The target is a glutathione S-transferase family protein from Gammaproteobacteria, possibly a single domain of it. The site is a helical patch with neighbouring loops and strands, and the binder is a nanobody.

Target sequence: MSTTLYGSSSTASLVVHWLLIELGIEHELVLLDFDRREHKAADYLALNPAGRVPTLRIDGLLLTEAAAIALYLADRHPEAGLLPAVGNPASGW

Starting nanobody: QVQLQESGGGLVQAGGSLRLSCAASERGGIITIVGWFRQAPGREREFLAQIDWRDGAPYYAESVKDRTTISRDNAKNTVYLEMNNLNADDTGIYFCAAIVKLFSPRRKRKVYWGQGTQVTVSS

Modelled complex:
Amino acid sequence: MSTTLYGSSSTASLVVHWLLIELGIEHELVLLDFDRREHKAADYLALNPAGRVPTLRIDGLLLTEAAAIALYLADRHPEAGLLPAVGNPASGW
Amino acid sequence: QVQLQESGGGLVQAGGSLRLSCAASERGGIITIVGWFRQAPGREREFLAQIDWRDGAPYYAESVKDRTTISRDNAKNTVYLEMNNLNADDTGIYFCAAIVKLFSPRRKRKVYWGQGTQVTVSS
Repeated sequence: MSTTLYGSSSTASLVVHWLLIELGIEHELVLLDFDRREHKAADYLALNPAGRVPTLRIDGLLLTEAAAIALYLADRHPEAGLLPAVGNPASGW
Repeated sequence: QVQLQESGGGLVQAGGSLRLSCAASERGGIITIVGWFRQAPGREREFLAQIDWRDGAPYYAESVKDRTTISRDNAKNTVYLEMNNLNADDTGIYFCAAIVKLFSPRRKRKVYWGQGTQVTVSS
């Protein structure tokens, strides 16, 4: 079962990467080259039609939006409450 | 195992600057990324900046990038965070952290955290 984070140098992508490592979740990090518009290429749009990062492939799911990814991980990993919230407007986890 | 020690915190007046250091000891792994986070009382930890250990490439949170610098002393395992134009919202505990590739098991990565250094901004 593969876990892949599709990201860039954006804050949202970086924080998800840190979170996955903190939780001990082995994954591949695929960095999209925005200068070459890889985030708008057909193969990426098939994963994330909005053409944005991050996208997380985990547990047979494709998750988009950094805040939603963080909530998903927190629900599966109660220990995640010690890590930074990503895009959360009200509270950490 | 890797240990991190922050220093340089303290009381700073609004409009002032902080200059923090993170000394890293490499044991049991290879540091790949060092980052700085902070935490105000009752809030979650907030990402500020990171630096790639190999090429020194810095990355900054959008909210602070206009007044923040992360750098590394190439001769030492020490990372620096400088932040200017401080205000009361910058008060909190500042932590350095490292992503480390462990020697055993070789393919595992782990995050190590420092103990934190307090920065208090007075008006």

Numbering runs sequentially along each chain, with no antibody scheme. All structures and binding changes here are computed, not measured.

At the start, the nanobody's I33, F37, A97, I99 and V111 pack against the target's W18, and its Q50 hydrogen-bonds to that tryptophan. Every substitution below is in the nanobody.

## Positions 58 and 109

What does P58->T + R109->Y do? The variant is predicted to bind better and becomes the running best. In CDR3, R109 packed on the target's I21 and hydrogen-bonded to H27. The tyrosine gives up that bonding and lies against H17 and I21, a plausible home for a ring. In CDR2, T58 grazes the target's S9 and S10, where proline made no steady contact.

The pose also shifts: the nanobody's Q50 and D52 gain hydrogen bonds to the target's S9, while some packing on S9, L14 and V15 is lost. Neither substitution can take sole credit.

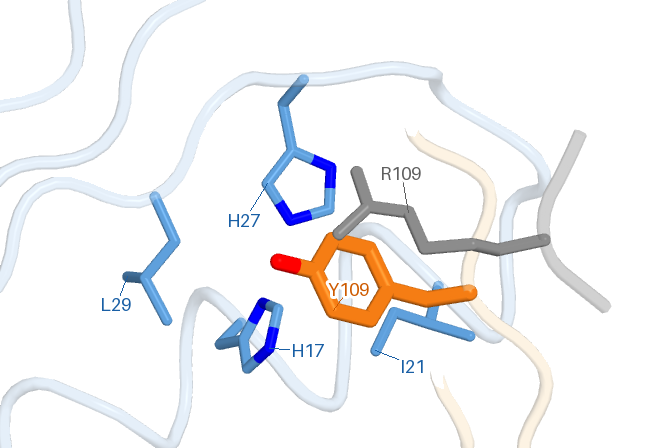
R109->Y near H17, I21 and H27, with the old side chain gray, the new one orange and target residues blue. Here and below, any dashes link polar atoms that lie close in one sampled model; the text counts only contacts that most of the models share.

## Positions 50, 98 and 99

How does Q50->N + A98->V + I99->P fare? It is predicted to bind far worse, with no reliable placement on the target. Q50 in CDR2 linked the target's S9 backbone and W18, a span asparagine may be too short for. In CDR3, A98 only brushed W18, but I99 packed on H17, W18 and I21, and proline there could distort the backbone.

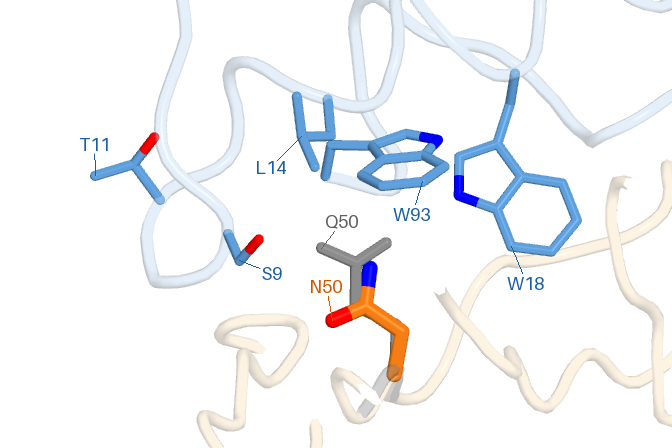
Q50->N, overlaid on the earlier pose, near S9, L14 and W18.

## Positions 50 and 97

What about Q50->F + A97->V? Predicted binding is again much worse, and the pose is uncertain. Phenylalanine cannot make glutamine's hydrogen bonds, and valine adds bulk where CDR3's A97 already met the target's W18. Either could be responsible.

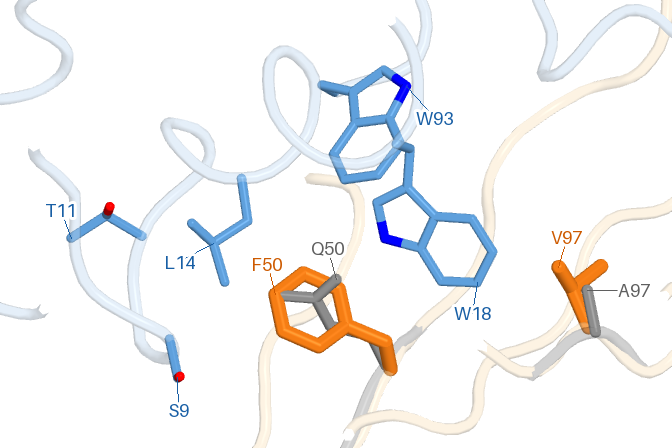
Q50->F + A97->V, overlaid on the earlier pose, near S9 and W18.

## Positions 54, 109 and 110

Where does R54->H + Y109->N + K110->N lead? This variant is predicted to bind far worse and has no dependable pose. R54 in CDR2 only skimmed the target's S9, L29 and L31, and K110 in CDR3 skimmed I21. The likelier cause is trading Y109's broad ring for a small polar amide.

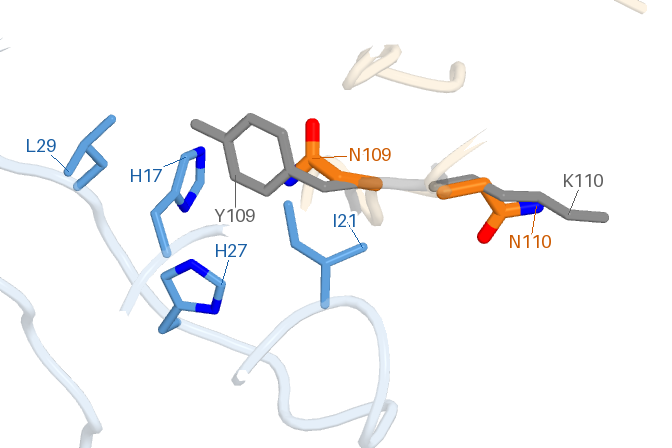
Y109->N + K110->N, overlaid on the earlier pose, near H17 and I21.

## Positions 57 and 109

What happens with A57->S + Y109->T? Binding is predicted to be much worse, with no clear docking. Serine adds a hydroxyl where CDR2's A57 packed on the target's S9. Threonine probably lacks the reach to cover H17 and I21 as tyrosine did.

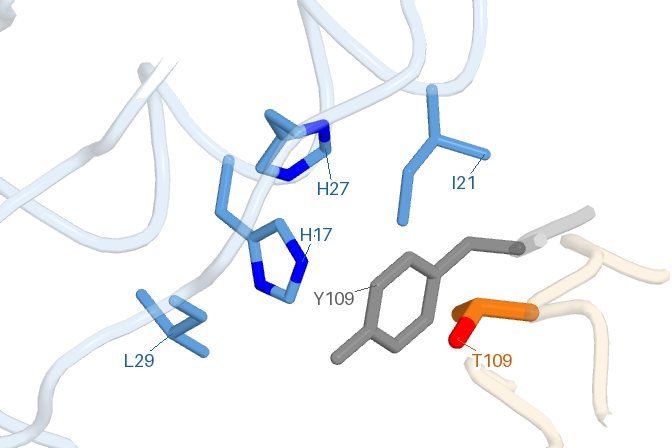
Y109->T beside the target's H17 and I21.

## Positions 52 and 54

How does D52->E + R54->S compare? It is predicted to bind worse. The longer glutamate keeps aspartate's contacts with the target's S9 and adds L14 and the S10 backbone, while S54 loses arginine's light touch. Elsewhere the nanobody gains contacts with S10 and E22, but its Q50 and A57 let go of S9. The original grip on that serine may be worth more than the additions.

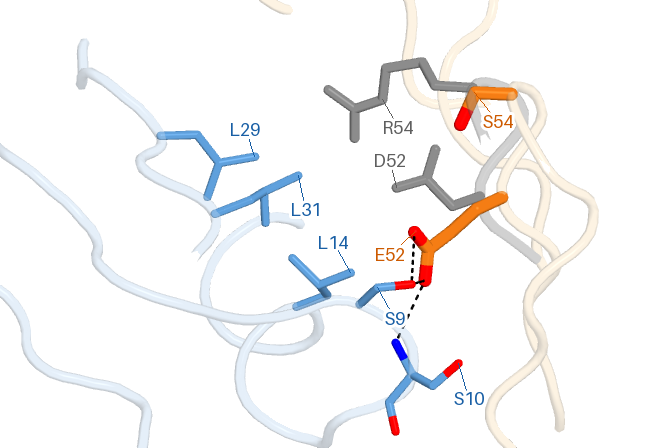
D52->E + R54->S near the target's S9, S10, L14 and L31.

## Positions 52, 57 and 99

What comes of D52->S + A57->V + I99->V? The variant is predicted to bind far worse, without a trustworthy pose. D52 and A57 both met the target's S9, and one shrinks while the other grows. Valine at 99 stays hydrophobic but offers less surface to H17, W18 and I21.

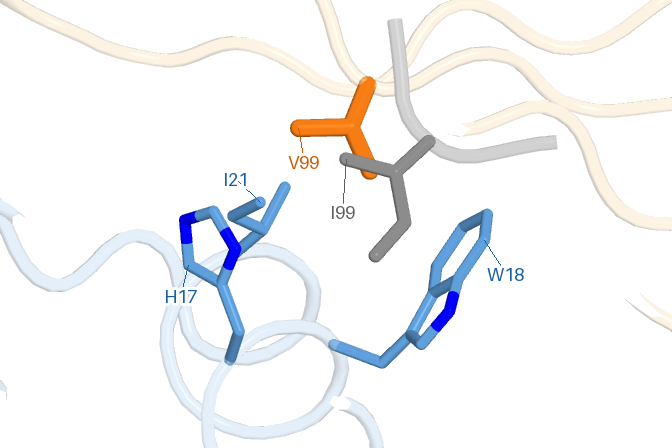
I99->V beside the target's H17, W18 and I21.

## Positions 35 and 109

And G35->P + Y109->S? Predicted binding is much worse, and no convincing complex forms. G35 in CDR1 sits just at the target's W18, where proline's ring may crowd the site or strain the backbone. Serine at 109 also removes the ring that covered H17 and I21.

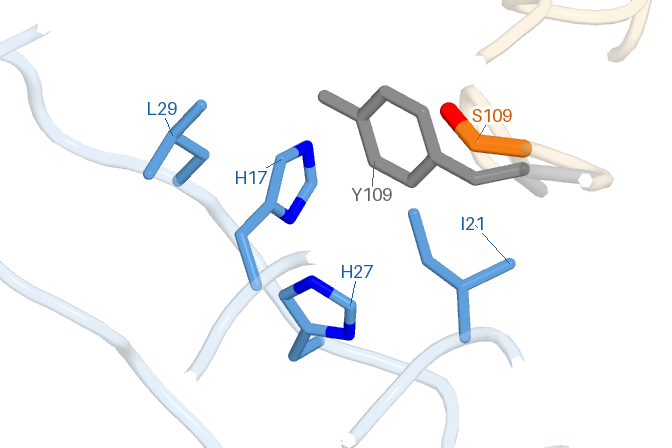
Y109->S, overlaid on the earlier pose, near H17 and I21.

## Positions 35, 59 and 109

What is the effect of G35->N + Y59->I + Y109->G? It is predicted to bind far worse, its placement unresolved. Y59 in CDR2 lay along the target's S10, T11 and A12 and hydrogen-bonded to the W93 backbone, a bond isoleucine's side chain cannot make. Position 109 loses its side chain, and 35 gains one next to W18, so the causes are tangled.

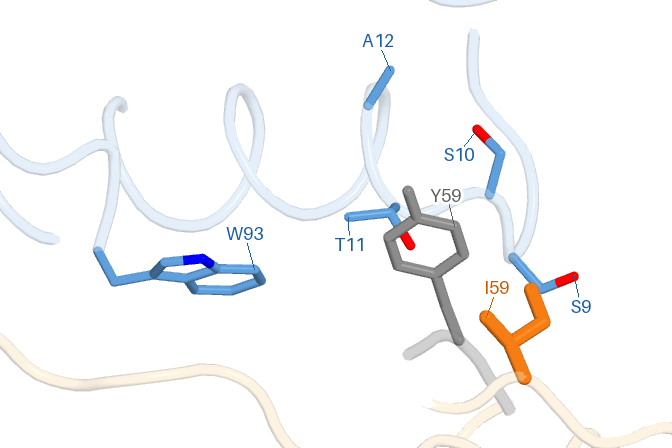
Y59->I near the target's S10, T11, A12 and W93.

## Positions 33, 35 and 107

How does I33->V + G35->P + R107->A do? The prediction is for much worse binding and no settled pose. Both CDR1 substitutions border the target's W18, trimming I33's packing surface and stiffening the backbone. In CDR3, alanine drops the positive charge that R107 held against the target's E28.

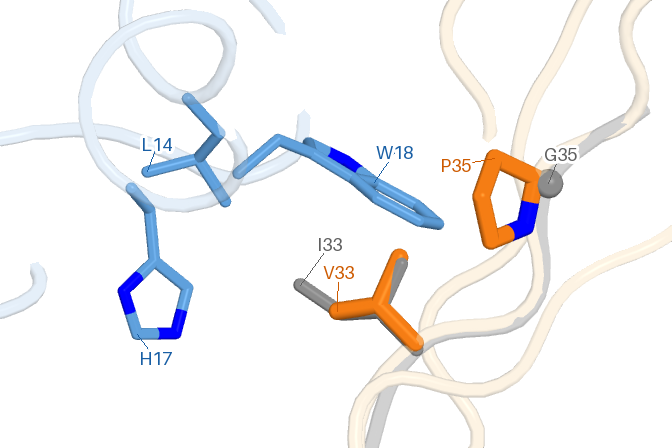
I33->V + G35->P, overlaid on the earlier pose, near H17 and W18.

## Positions 57, 59 and 99

What follows from A57->L + Y59->G + I99->V? This one is predicted to bind far worse, with its position in doubt. Leucine may be too large beside the target's S9, glycine strips away the ring along S10 to A12, and valine shortens the contact at W18.

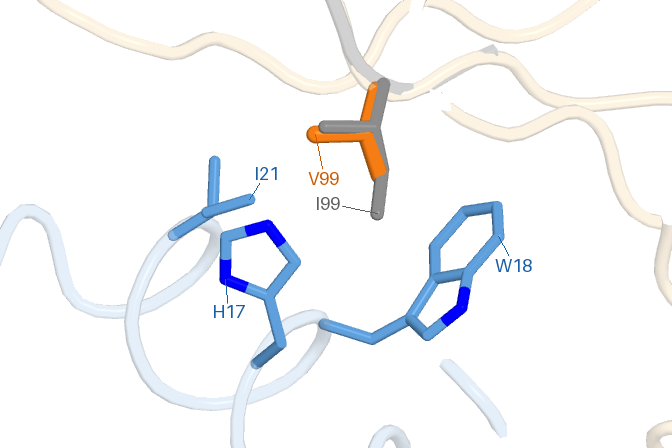
I99->V, overlaid on the earlier pose, near H17, W18 and I21.

## Positions 33, 52 and 106

Does I33->R + D52->L + R106->P change things? Yes, it is predicted to bind much worse and finds no reliable pose. Arginine puts a charge where isoleucine packed on the target's W18, and leucine cannot keep D52's hydrogen bond to S9. R106 in CDR3 only grazed E26, though proline could reshape that loop.

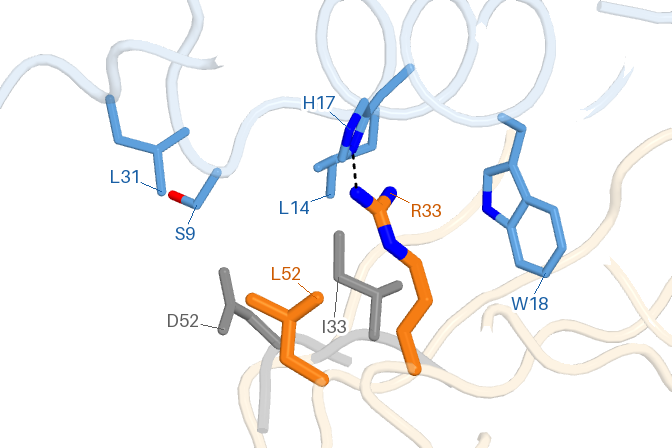
I33->R + D52->L near the target's S9, L14 and W18.

## Positions 59, 99 and 106

Where does Y59->K + I99->L + R106->P land? Binding is predicted to be far worse, and the docking is uncertain. Flexible lysine probably cannot replace a flat ring along the target's S10 to A12. Leucine branches differently from isoleucine against W18, and the proline at 106 again clouds the picture.

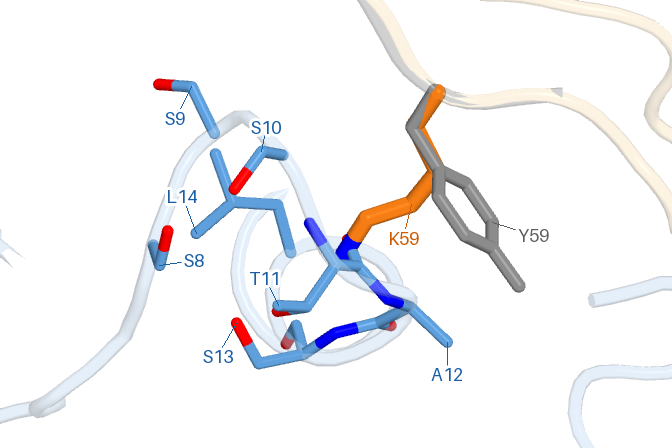
Y59->K, overlaid on the earlier pose, near S10, T11 and A12.

## Positions 54 and 58

What does R54->K + T58->P bring? The variant is predicted to bind worse. Lysine keeps the charge but loses arginine's faint contacts with the target's S9, L29 and L31. The restored proline brushes S9 but not S10. As in the D52->E + R54->S variant, the nanobody's Q50 and A57 lose hold of S9, suggesting that this edge of CDR2 helps position them.

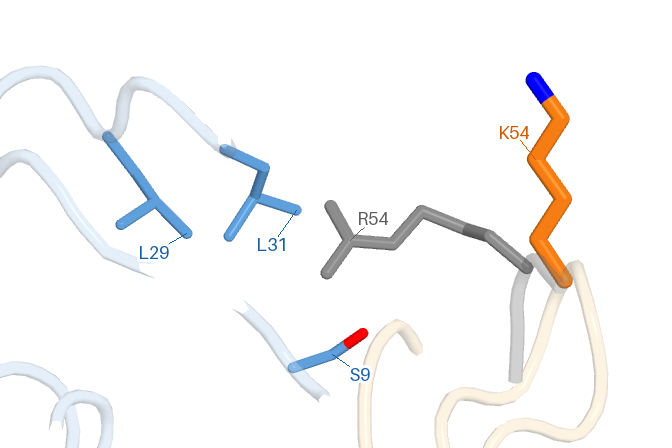
R54->K near the target's S9, L29 and L31.

## Positions 53, 103 and 108

How does W53->I + F103->Y + K108->R fare? It is predicted to bind better and becomes the running best, carrying all three forward. Neither 53 in CDR2 nor 103 in CDR3 touches the target steadily, before or after. K108 formed a salt bridge with the target's E26, whereas arginine packs against it. These contacts do not explain the gain.

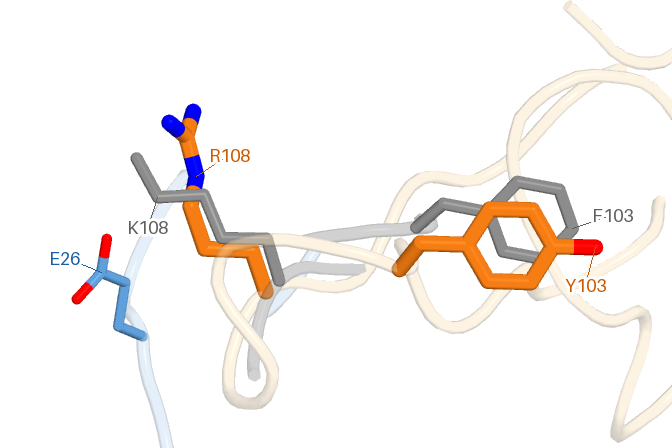
K108->R + F103->Y, with the target's E26.

## Positions 58 and 59

What about T58->L + Y59->N? Against the new running best, it is predicted to bind far worse, with no credible pose. Leucine puts hydrophobic bulk where threonine grazed the target's polar S9 and S10. Asparagine is probably too small to cover S10, T11 and A12 as tyrosine did.

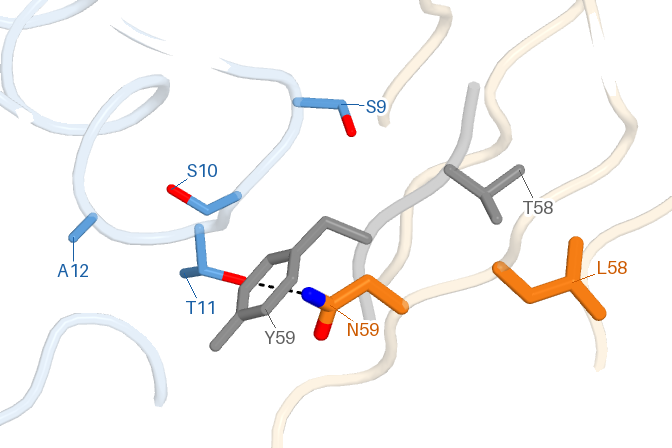
Y59->N + T58->L beside the target's S9, S10, T11 and A12.

## What this target wants

The best design carries W53->I + P58->T + F103->Y + K108->R + R109->Y. It is predicted to bind far better than the start, and its interface is modelled with confidence.

Final nanobody: QVQLQESGGGLVQAGGSLRLSCAASERGGIITIVGWFRQAPGREREFLAQIDIRDGATYYAESVKDRTTISRDNAKNTVYLEMNNLNADDTGIYFCAAIVKLYSPRRRYKVYWGQGTQVTVSS

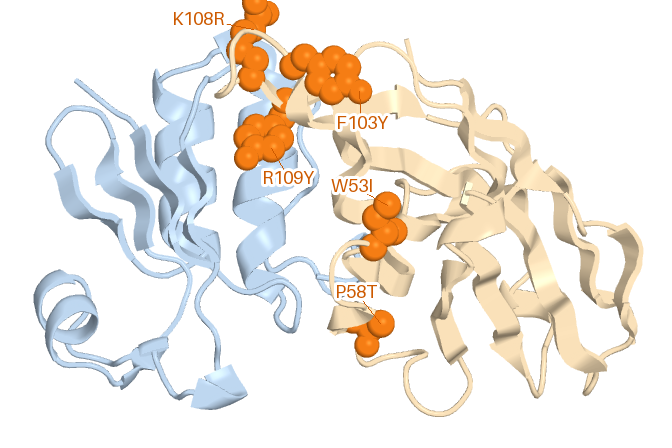
The final complex, with the target pale blue, the binder pale orange and side chains that differ from the start as orange spheres.

The predictions favor a close-fitting hydrophobic surface around the target's W18, H17 and I21. The nanobody supplies it with aliphatic I33, I99 and V111, small A97, and aromatic F37 and Y109, with glycine kept at 35.

At the target's S9 to A12 loop, they favor polar side chains of the right length: Q50 linking the S9 backbone to W18, and D52 bonding to S9. Beside these sit a small A57 and the ring of Y59. At the edges, the nanobody's R108 rests on the target's E26, and its framework F47 and A61 meet the S91 to W93 tail.

The predictions argue against small residues at 109, replacing Q50, Y59 or I99, proline at 35 or 106, and loosening the hold on S9. Since substitutions always came in groups, these are patterns across variants, and no single position's effect is isolated.